Side-chain replacements in a nanobody against an MmcQ/YjbR family protein

A protein surface that mixes charged and nonpolar groups poses a chemical problem: a binder must cover the nonpolar parts without stranding charges away from water or a partner. The site examined here, on an MmcQ/YjbR family DNA-binding protein from Microbacteriaceae, was such a surface, with acidic, basic and hydrophobic side chains spread over helices and loops. The binder was a nanobody of 125 residues. All structures and outcomes were computed, and none was measured by experiment.

Target sequence: MAVLDDVRALGAELERSYHAYVRGRLKFRVGQMVYVAFSLDEAVMGFAFPKEERAALVAGNPRKFQMPSESELRFNWVHADLAVLKPSEARELVVDAWRMVVPAKLARAYDLAHPTGPH

Starting nanobody: QVQLQESGGGTVQPGGSLKLSCSAAPEFTLSSYVVGWFRQAPGQEREFVAGIGRSGTLLYYADSVKGRFTISRDNAMNAVYLQMNSVKAEDTAVYYCAATRGPLSSVLRGDLSYWGQGTQVTVSS

Here is the predicted structure of the unmutated complex.
């Protein structure tokens, strides 16, 4: 899918980011922190998002976003439906998720180097 | 530095409509920013009204305005708008736009880098 290819490319560009497969599911990490993960069928993207604000994200765009599973509720995590999510939206969310797992100085350096934001 | 300018404020009757604009200087590309509208009535704390992501399609609304207000952006005009419909007396406030290069969640938190000076909206019969 175009969204999945865009996320793979972006995850390869982001500093300290690498990918791995865990039980067949593609995940992107910084150190031990997973910030993006795909379901086995690649229909759902999970991504880091502050749990204090995720209900507002889901309520604002209920076709695109869903609350995470019960086992995920304690984490800063939310789900997106890849069939509905546009590539530009996915890129914005992936960079935001990455910001949560890197030092603030590194996130700020990224912003200075990318004044127009992610492609 | 980014300098945000709100416009379009004024007096409107209950049930009426008003469109607010938020623009930036030409050297700043507002489309690379997450943008939000906030408002503050006399004697109250500033509150979130609406937010829009860089993509232009990730939209957020406070419950009090959902269904009545619409946030949008026009990259060609380097502007973000707030269309206010079915206005009520409780919508009377100074309206601010604000922007950040940070995450979408910053809008919901009210944690934004640049703020405009505000435009007064008054709903009166």

Residues were numbered sequentially along each chain, without an antibody numbering scheme. The starting model met the target mainly through the binding loops CDR2 and CDR3. Each round altered the running best, and replacements were carried forward only if they improved on it.

In round 1, the replacement T57->R in CDR2 greatly decreased the binder's predicted affinity. Threonine had hydrogen-bonded to target E89 and, through its backbone, to target K64. With arginine, the binder could not be placed reliably. Although arginine complements glutamate in charge, it may have been too long for a position that held a short polar group.

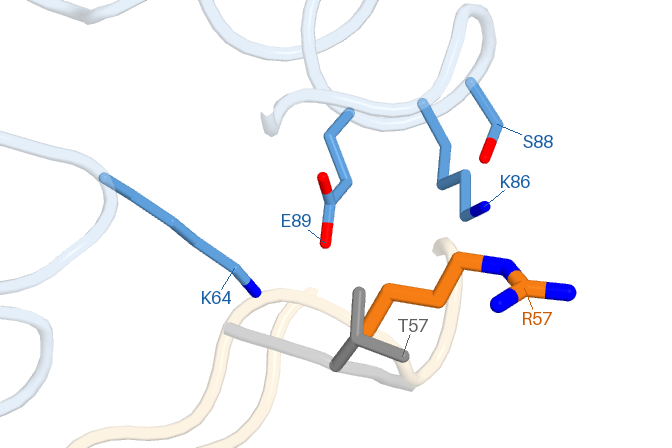
The T57->R replacement, with the old side chain in gray, the new one in orange, and target K64, K86, S88 and E89 in blue. Dashes in these pictures mark polar contacts in a single prediction; some don't hold up in repeat predictions, and the text doesn't count them.

Round 2 introduced R101->E in CDR3, and this binder was predicted to be looser than the running best. Arginine had only grazed target R99, D111, H114 and P115, and glutamate kept marginal contact with R99 and D111. Such faint contacts explained little, although a negative charge near target D111 may have been unfavorable.

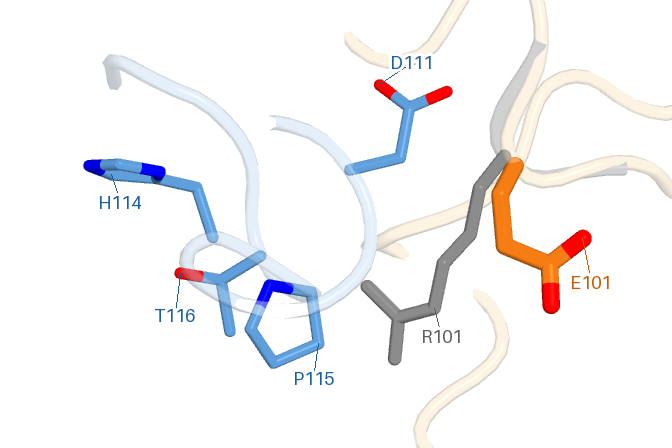
The R101->E replacement beside target D111, H114, P115 and T116.

In round 3, the calculations indicated that S105->R in CDR3 strongly disfavored complex formation. Serine had rested against target F49 and P50, whereas the arginine variant gave no dependable model of the complex. Those nonpolar rings would plausibly offer a charged group little compensation for the water it lost.

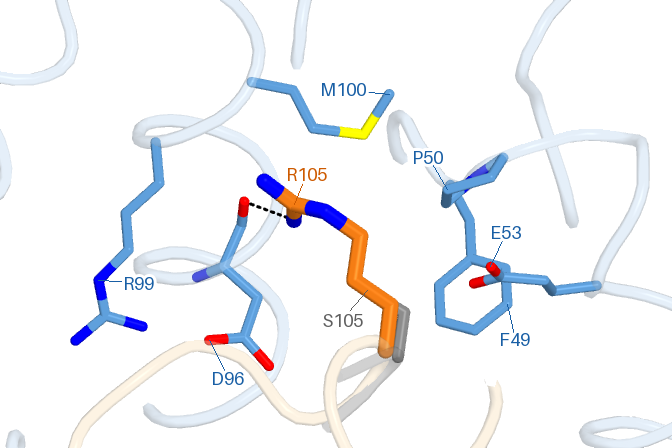
The S105->R replacement with target F49, P50, E53, D96, R99 and M100.

Round 4 combined L58->R and L59->I in CDR2, a variant expected to bind far more weakly than the running best. Binder L58 had lain against target F65, E89 and L93, while the backbone of binder L59 had hydrogen-bonded to target N61. No trustworthy arrangement emerged for the variant. A charge driven into a largely hydrophobic contact was a likely cause, but neither replacement was tested alone.

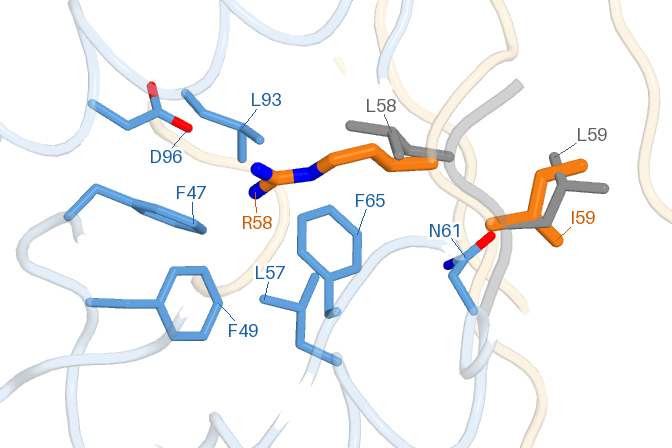
The L58->R and L59->I variant laid onto the earlier design's pose, near target F49, L57, N61, F65 and L93.

Upon P103->K in CDR3, in round 5, the complex was predicted to form less readily. Proline had contacted target D96, and lysine reached both D96 and R99, while binder S32 lost its packing against target T116. Lysine formed no salt bridge with the aspartate, and removing the proline ring may have loosened the loop.

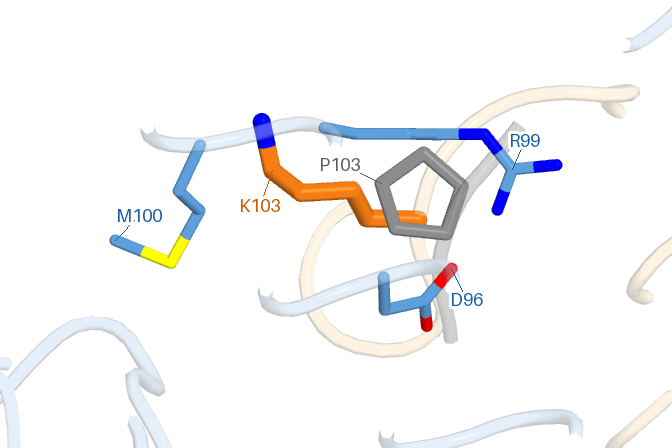
The P103->K replacement next to target D96, R99 and M100.

In round 6, S105->Y made for a better predicted binder and was carried forward. Tyrosine kept serine's contacts with target F49 and P50, extended to D96 and M100, and hydrogen-bonded to the backbone of D96. Elsewhere, binder P103 gained contact with target R99, and binder S55 stopped packing against target S88 and E89. An aromatic ring appeared to cover this nonpolar patch in a way that neither small serine nor charged arginine could.

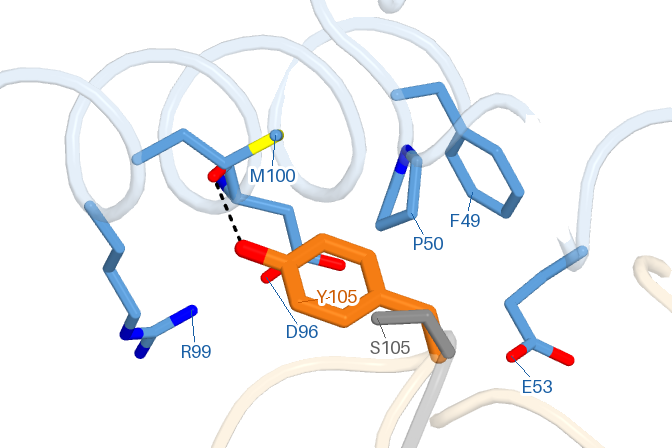
The S105->Y replacement among target F49, P50, E53, D96, R99 and M100.

In round 7, P103->L sharply decreased the computed affinity. Leucine touched target D96 and R99 just as proline had, but binder Y105 lost both its packing against D96 and its hydrogen bond to that residue's backbone. Together with the lysine result, this suggested that proline mattered by shaping CDR3 and positioning its neighbors.

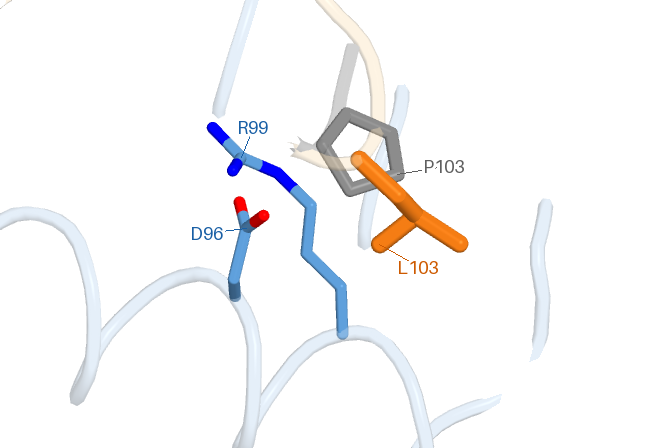
The P103->L replacement beside target D96 and R99.

Round 8 paired R54->K in CDR2 with Y105->W, giving a binder predicted to be tighter than the running best, and both were kept. Lysine retained arginine's packing and backbone hydrogen bond with target E92 but lost the salt bridge, and it remained near the like charge of target R99. Tryptophan gave up tyrosine's hydrogen bond while adding target E53 to the contacts with F49, P50, D96 and M100. Binder S55 also regained target S88 and E89 and added a hydrogen bond to E92. The broader ring may have covered the patch more fully, but the gain could not be assigned to either replacement.

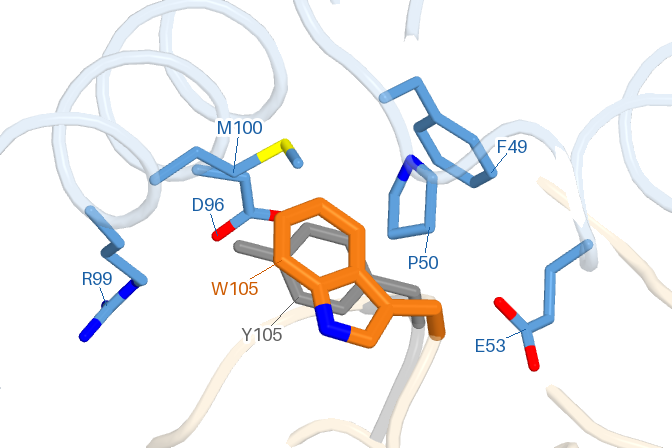
The Y105->W replacement among target F49, P50, E53, D96, R99 and M100.

In round 9, R101->K with R109->M, both in CDR3, was calculated to disfavor complex formation strongly. In the running best, binder R101 lay against target P115 and made a backbone hydrogen bond to target R99. Lysine lost that bond, though it contacted target D111 and P115 and bonded to the backbone of P115. Methionine gave up the salt bridge from binder R109 to target E53 and scarcely reached that residue, and binder S55 lost a hydrogen bond to target E92. The missing charge pair was a plausible contributor, but it was not isolated.

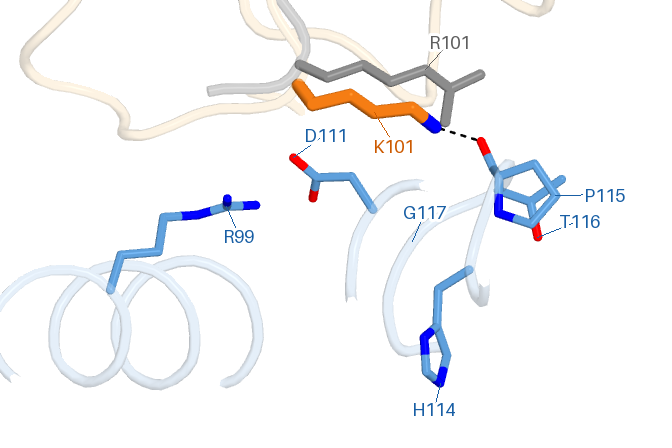
The R101->K replacement with target R99, D111, H114, P115, T116 and G117.

The round 10 variant, S32->T in CDR1, was expected to bind about as tightly as the running best and was not retained. Serine had touched and hydrogen-bonded to target T116, whereas threonine lay against P115 and T116 without the bond. The added packing may have roughly offset the lost polar contact.

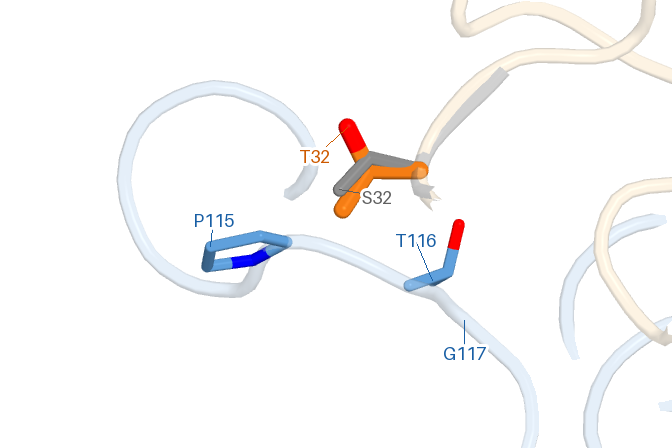
The S32->T replacement beside target P115, T116 and G117.

With S55->F in CDR2, in round 11, the complex was predicted to form much less readily. Serine had fitted against target S88 and E89 and hydrogen-bonded to E92 through both backbone and side chain. Phenylalanine kept only the S88 contact. Binder T57 gained packing against target E89, but binder R101 lost its backbone bond to target R99. A bulky ring with no hydroxyl seemed ill suited to this acidic stretch of helix.

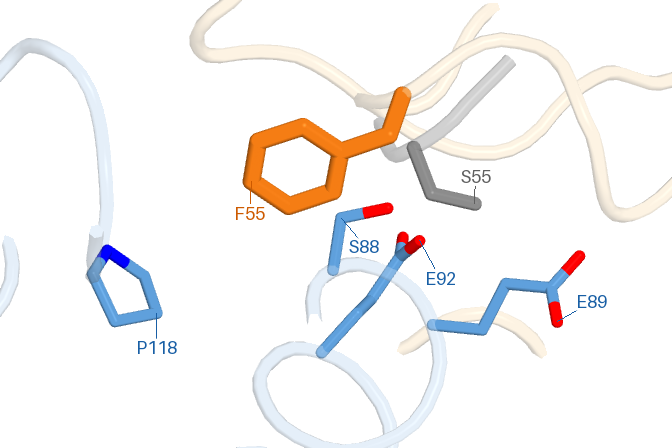
The S55->F replacement near target S88, E89, E92 and P118.

In round 12, R101->P made for a worse binder in the calculations. The backbone hydrogen bond to target R99 and the contact with target P115 disappeared, leaving only a slight touch on R99, and binder S55 lost a hydrogen bond to target E92. Proline lacks arginine's reach and restricts the backbone, and either property could have contributed.

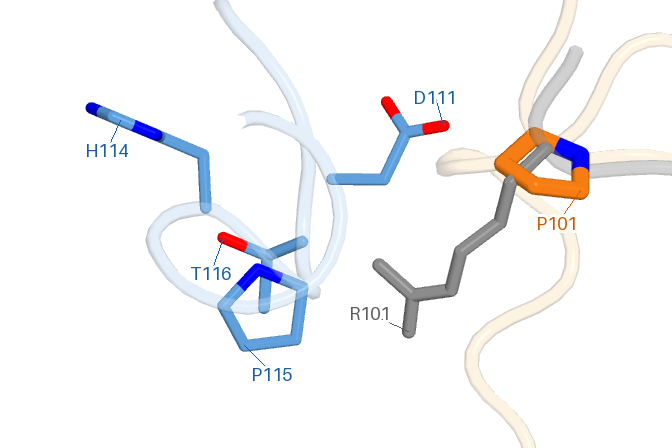
The R101->P replacement beside target D111, H114, P115 and T116.

In round 13, W105->S greatly decreased the predicted affinity. Serine, the starting residue, still met target F49 and P50 but no longer E53, D96 or M100. Binder R101 gained contact with target D111, yet binder S55 and R101 each lost a hydrogen bond, and binder R109 lost its packing against target E53. Because binder K54 stayed in place, this round isolated the value of tryptophan over serine and suggested that the ring also steadied nearby contacts.

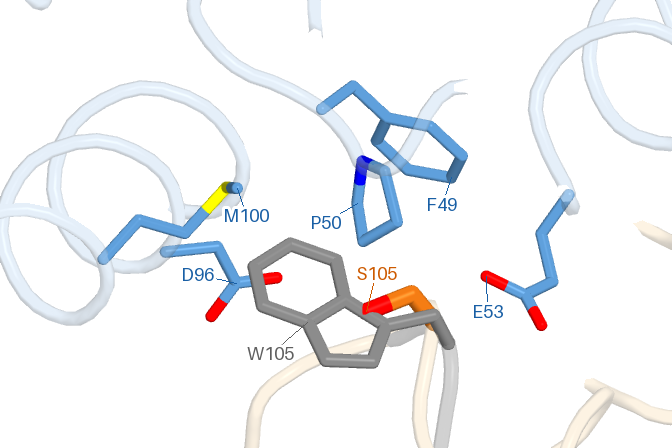
The W105->S replacement with target F49, P50, E53, D96 and M100.

Round 14 introduced L58->F, and the modelled binder was looser than the running best. Phenylalanine kept leucine's contacts with target F65, E89 and L93 and added K64, L85 and E92. Binder L104 gained contact with target F49, and binder T57 bonded to target K64 through its side chain instead of its backbone. The wider contacts did not explain the decline, though the ring may have crowded a space that suited leucine.

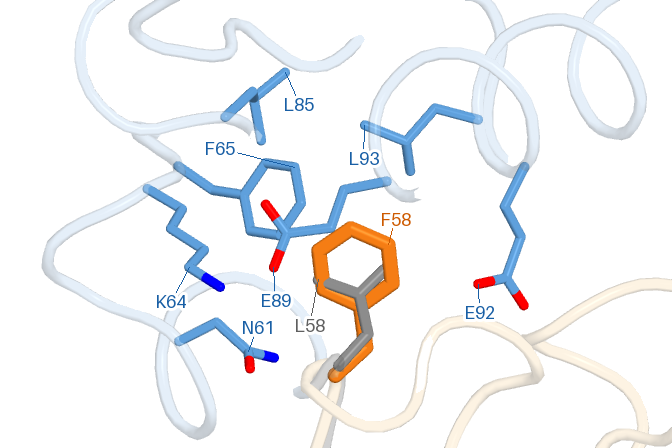
The L58->F replacement among target K64, F65, L85, E89, E92 and L93.

In round 15, the calculations indicated that W105->G strongly disfavored complex formation. Where tryptophan had spanned target F49, P50, E53, D96 and M100, glycine merely brushed F49 and E53. Removing the side chain presumably left the patch uncovered and may also have made CDR3 more flexible.

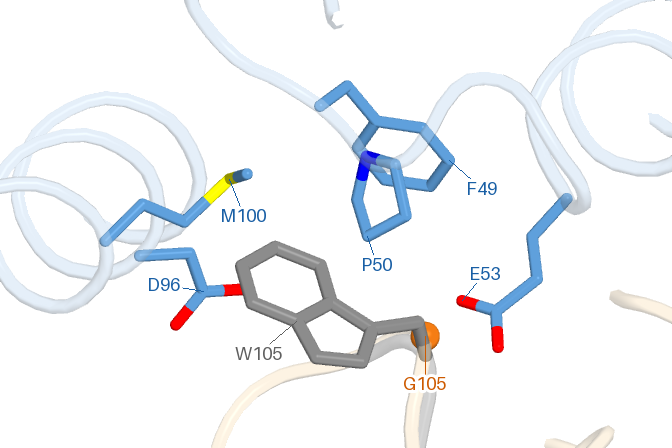
The W105->G replacement with target F49, P50, E53, D96 and M100.

The round 16 variant, G53->Y in CDR2, was expected to bind far more weakly than the running best. Glycine had hardly met target E92, while tyrosine pressed against it and hydrogen-bonded to target D96. However, binder K54 lost its backbone hydrogen bond and packing with E92, and binder S32 lost its packing against target T116. Making room for the ring apparently displaced existing interactions.

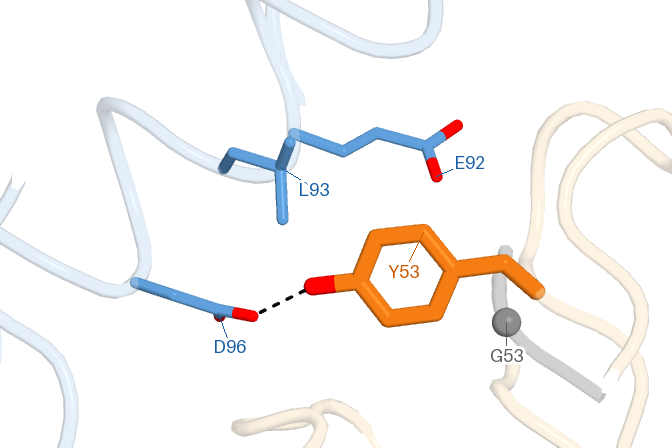
The G53->Y replacement next to target E92, L93 and D96.

Upon L108->W in CDR3, in round 17, the complex was predicted to form more readily, and the replacement was kept. Tryptophan preserved leucine's contacts with target E53 and A56 and also reached target L57. Binder Y60 lost contact with target A56 but gained packing against G60 and hydrogen bonds to N61 and the L57 backbone. Backbone bonds from binder T57 and L59 to target K64 and N61, respectively, were lost. Broader coverage of the helix and the new bonds from binder Y60 appeared to outweigh those losses.

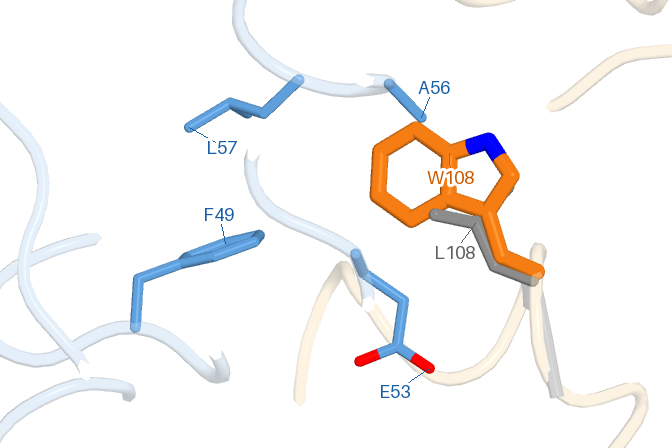
The L108->W replacement beside target F49, E53, A56 and L57.

The best design overall carried R54->K, S105->W and L108->W. It was predicted to bind far better than the starting nanobody, and its interface was modelled with confidence.

Final nanobody: QVQLQESGGGTVQPGGSLKLSCSAAPEFTLSSYVVGWFRQAPGQEREFVAGIGKSGTLLYYADSVKGRFTISRDNAMNAVYLQMNSVKAEDTAVYYCAATRGPLWSVWRGDLSYWGQGTQVTVSS

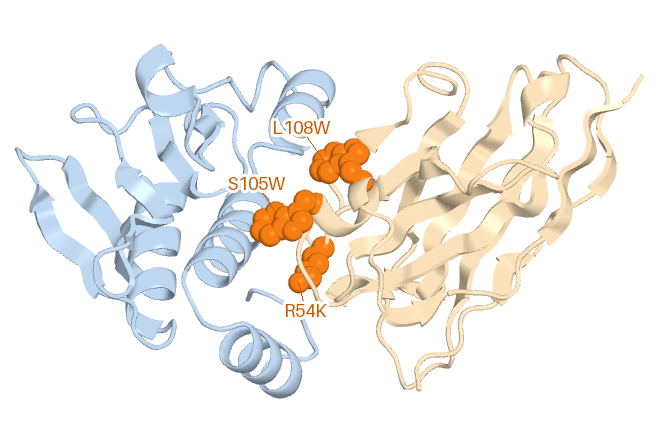
The whole final complex, with the target in pale blue, the binder in pale orange, and the changed binder side chains K54, W105 and W108 as orange spheres.

Taken together, the predictions favored large aromatic side chains at two CDR3 positions: binder 105, over target F49, P50 and M100, and binder 108, along target E53, A56 and L57. Around them, the favored binder kept P103 against target D96 and R99, a backbone bond from L104 to target D96, arginine at 101, and R109 paired with target E53, although R109 was never replaced alone. In CDR2, the predictions favored glycine at 53, small hydroxyl-bearing residues at 55 and 57 for target E92 and E89, and leucine at 58 against target F65 and L93. Binder K54 and Y60 supplied further hydrogen bonds, with no separate evidence that lysine surpassed arginine at 54, and binder position 32 accepted serine or threonine. The predictions argued against a small residue or arginine at binder 105, against replacing P103 or R101, and against added bulk at 53, 55, 57 or 58, even where the larger side chain made new contacts or offered a charge opposite to the target's.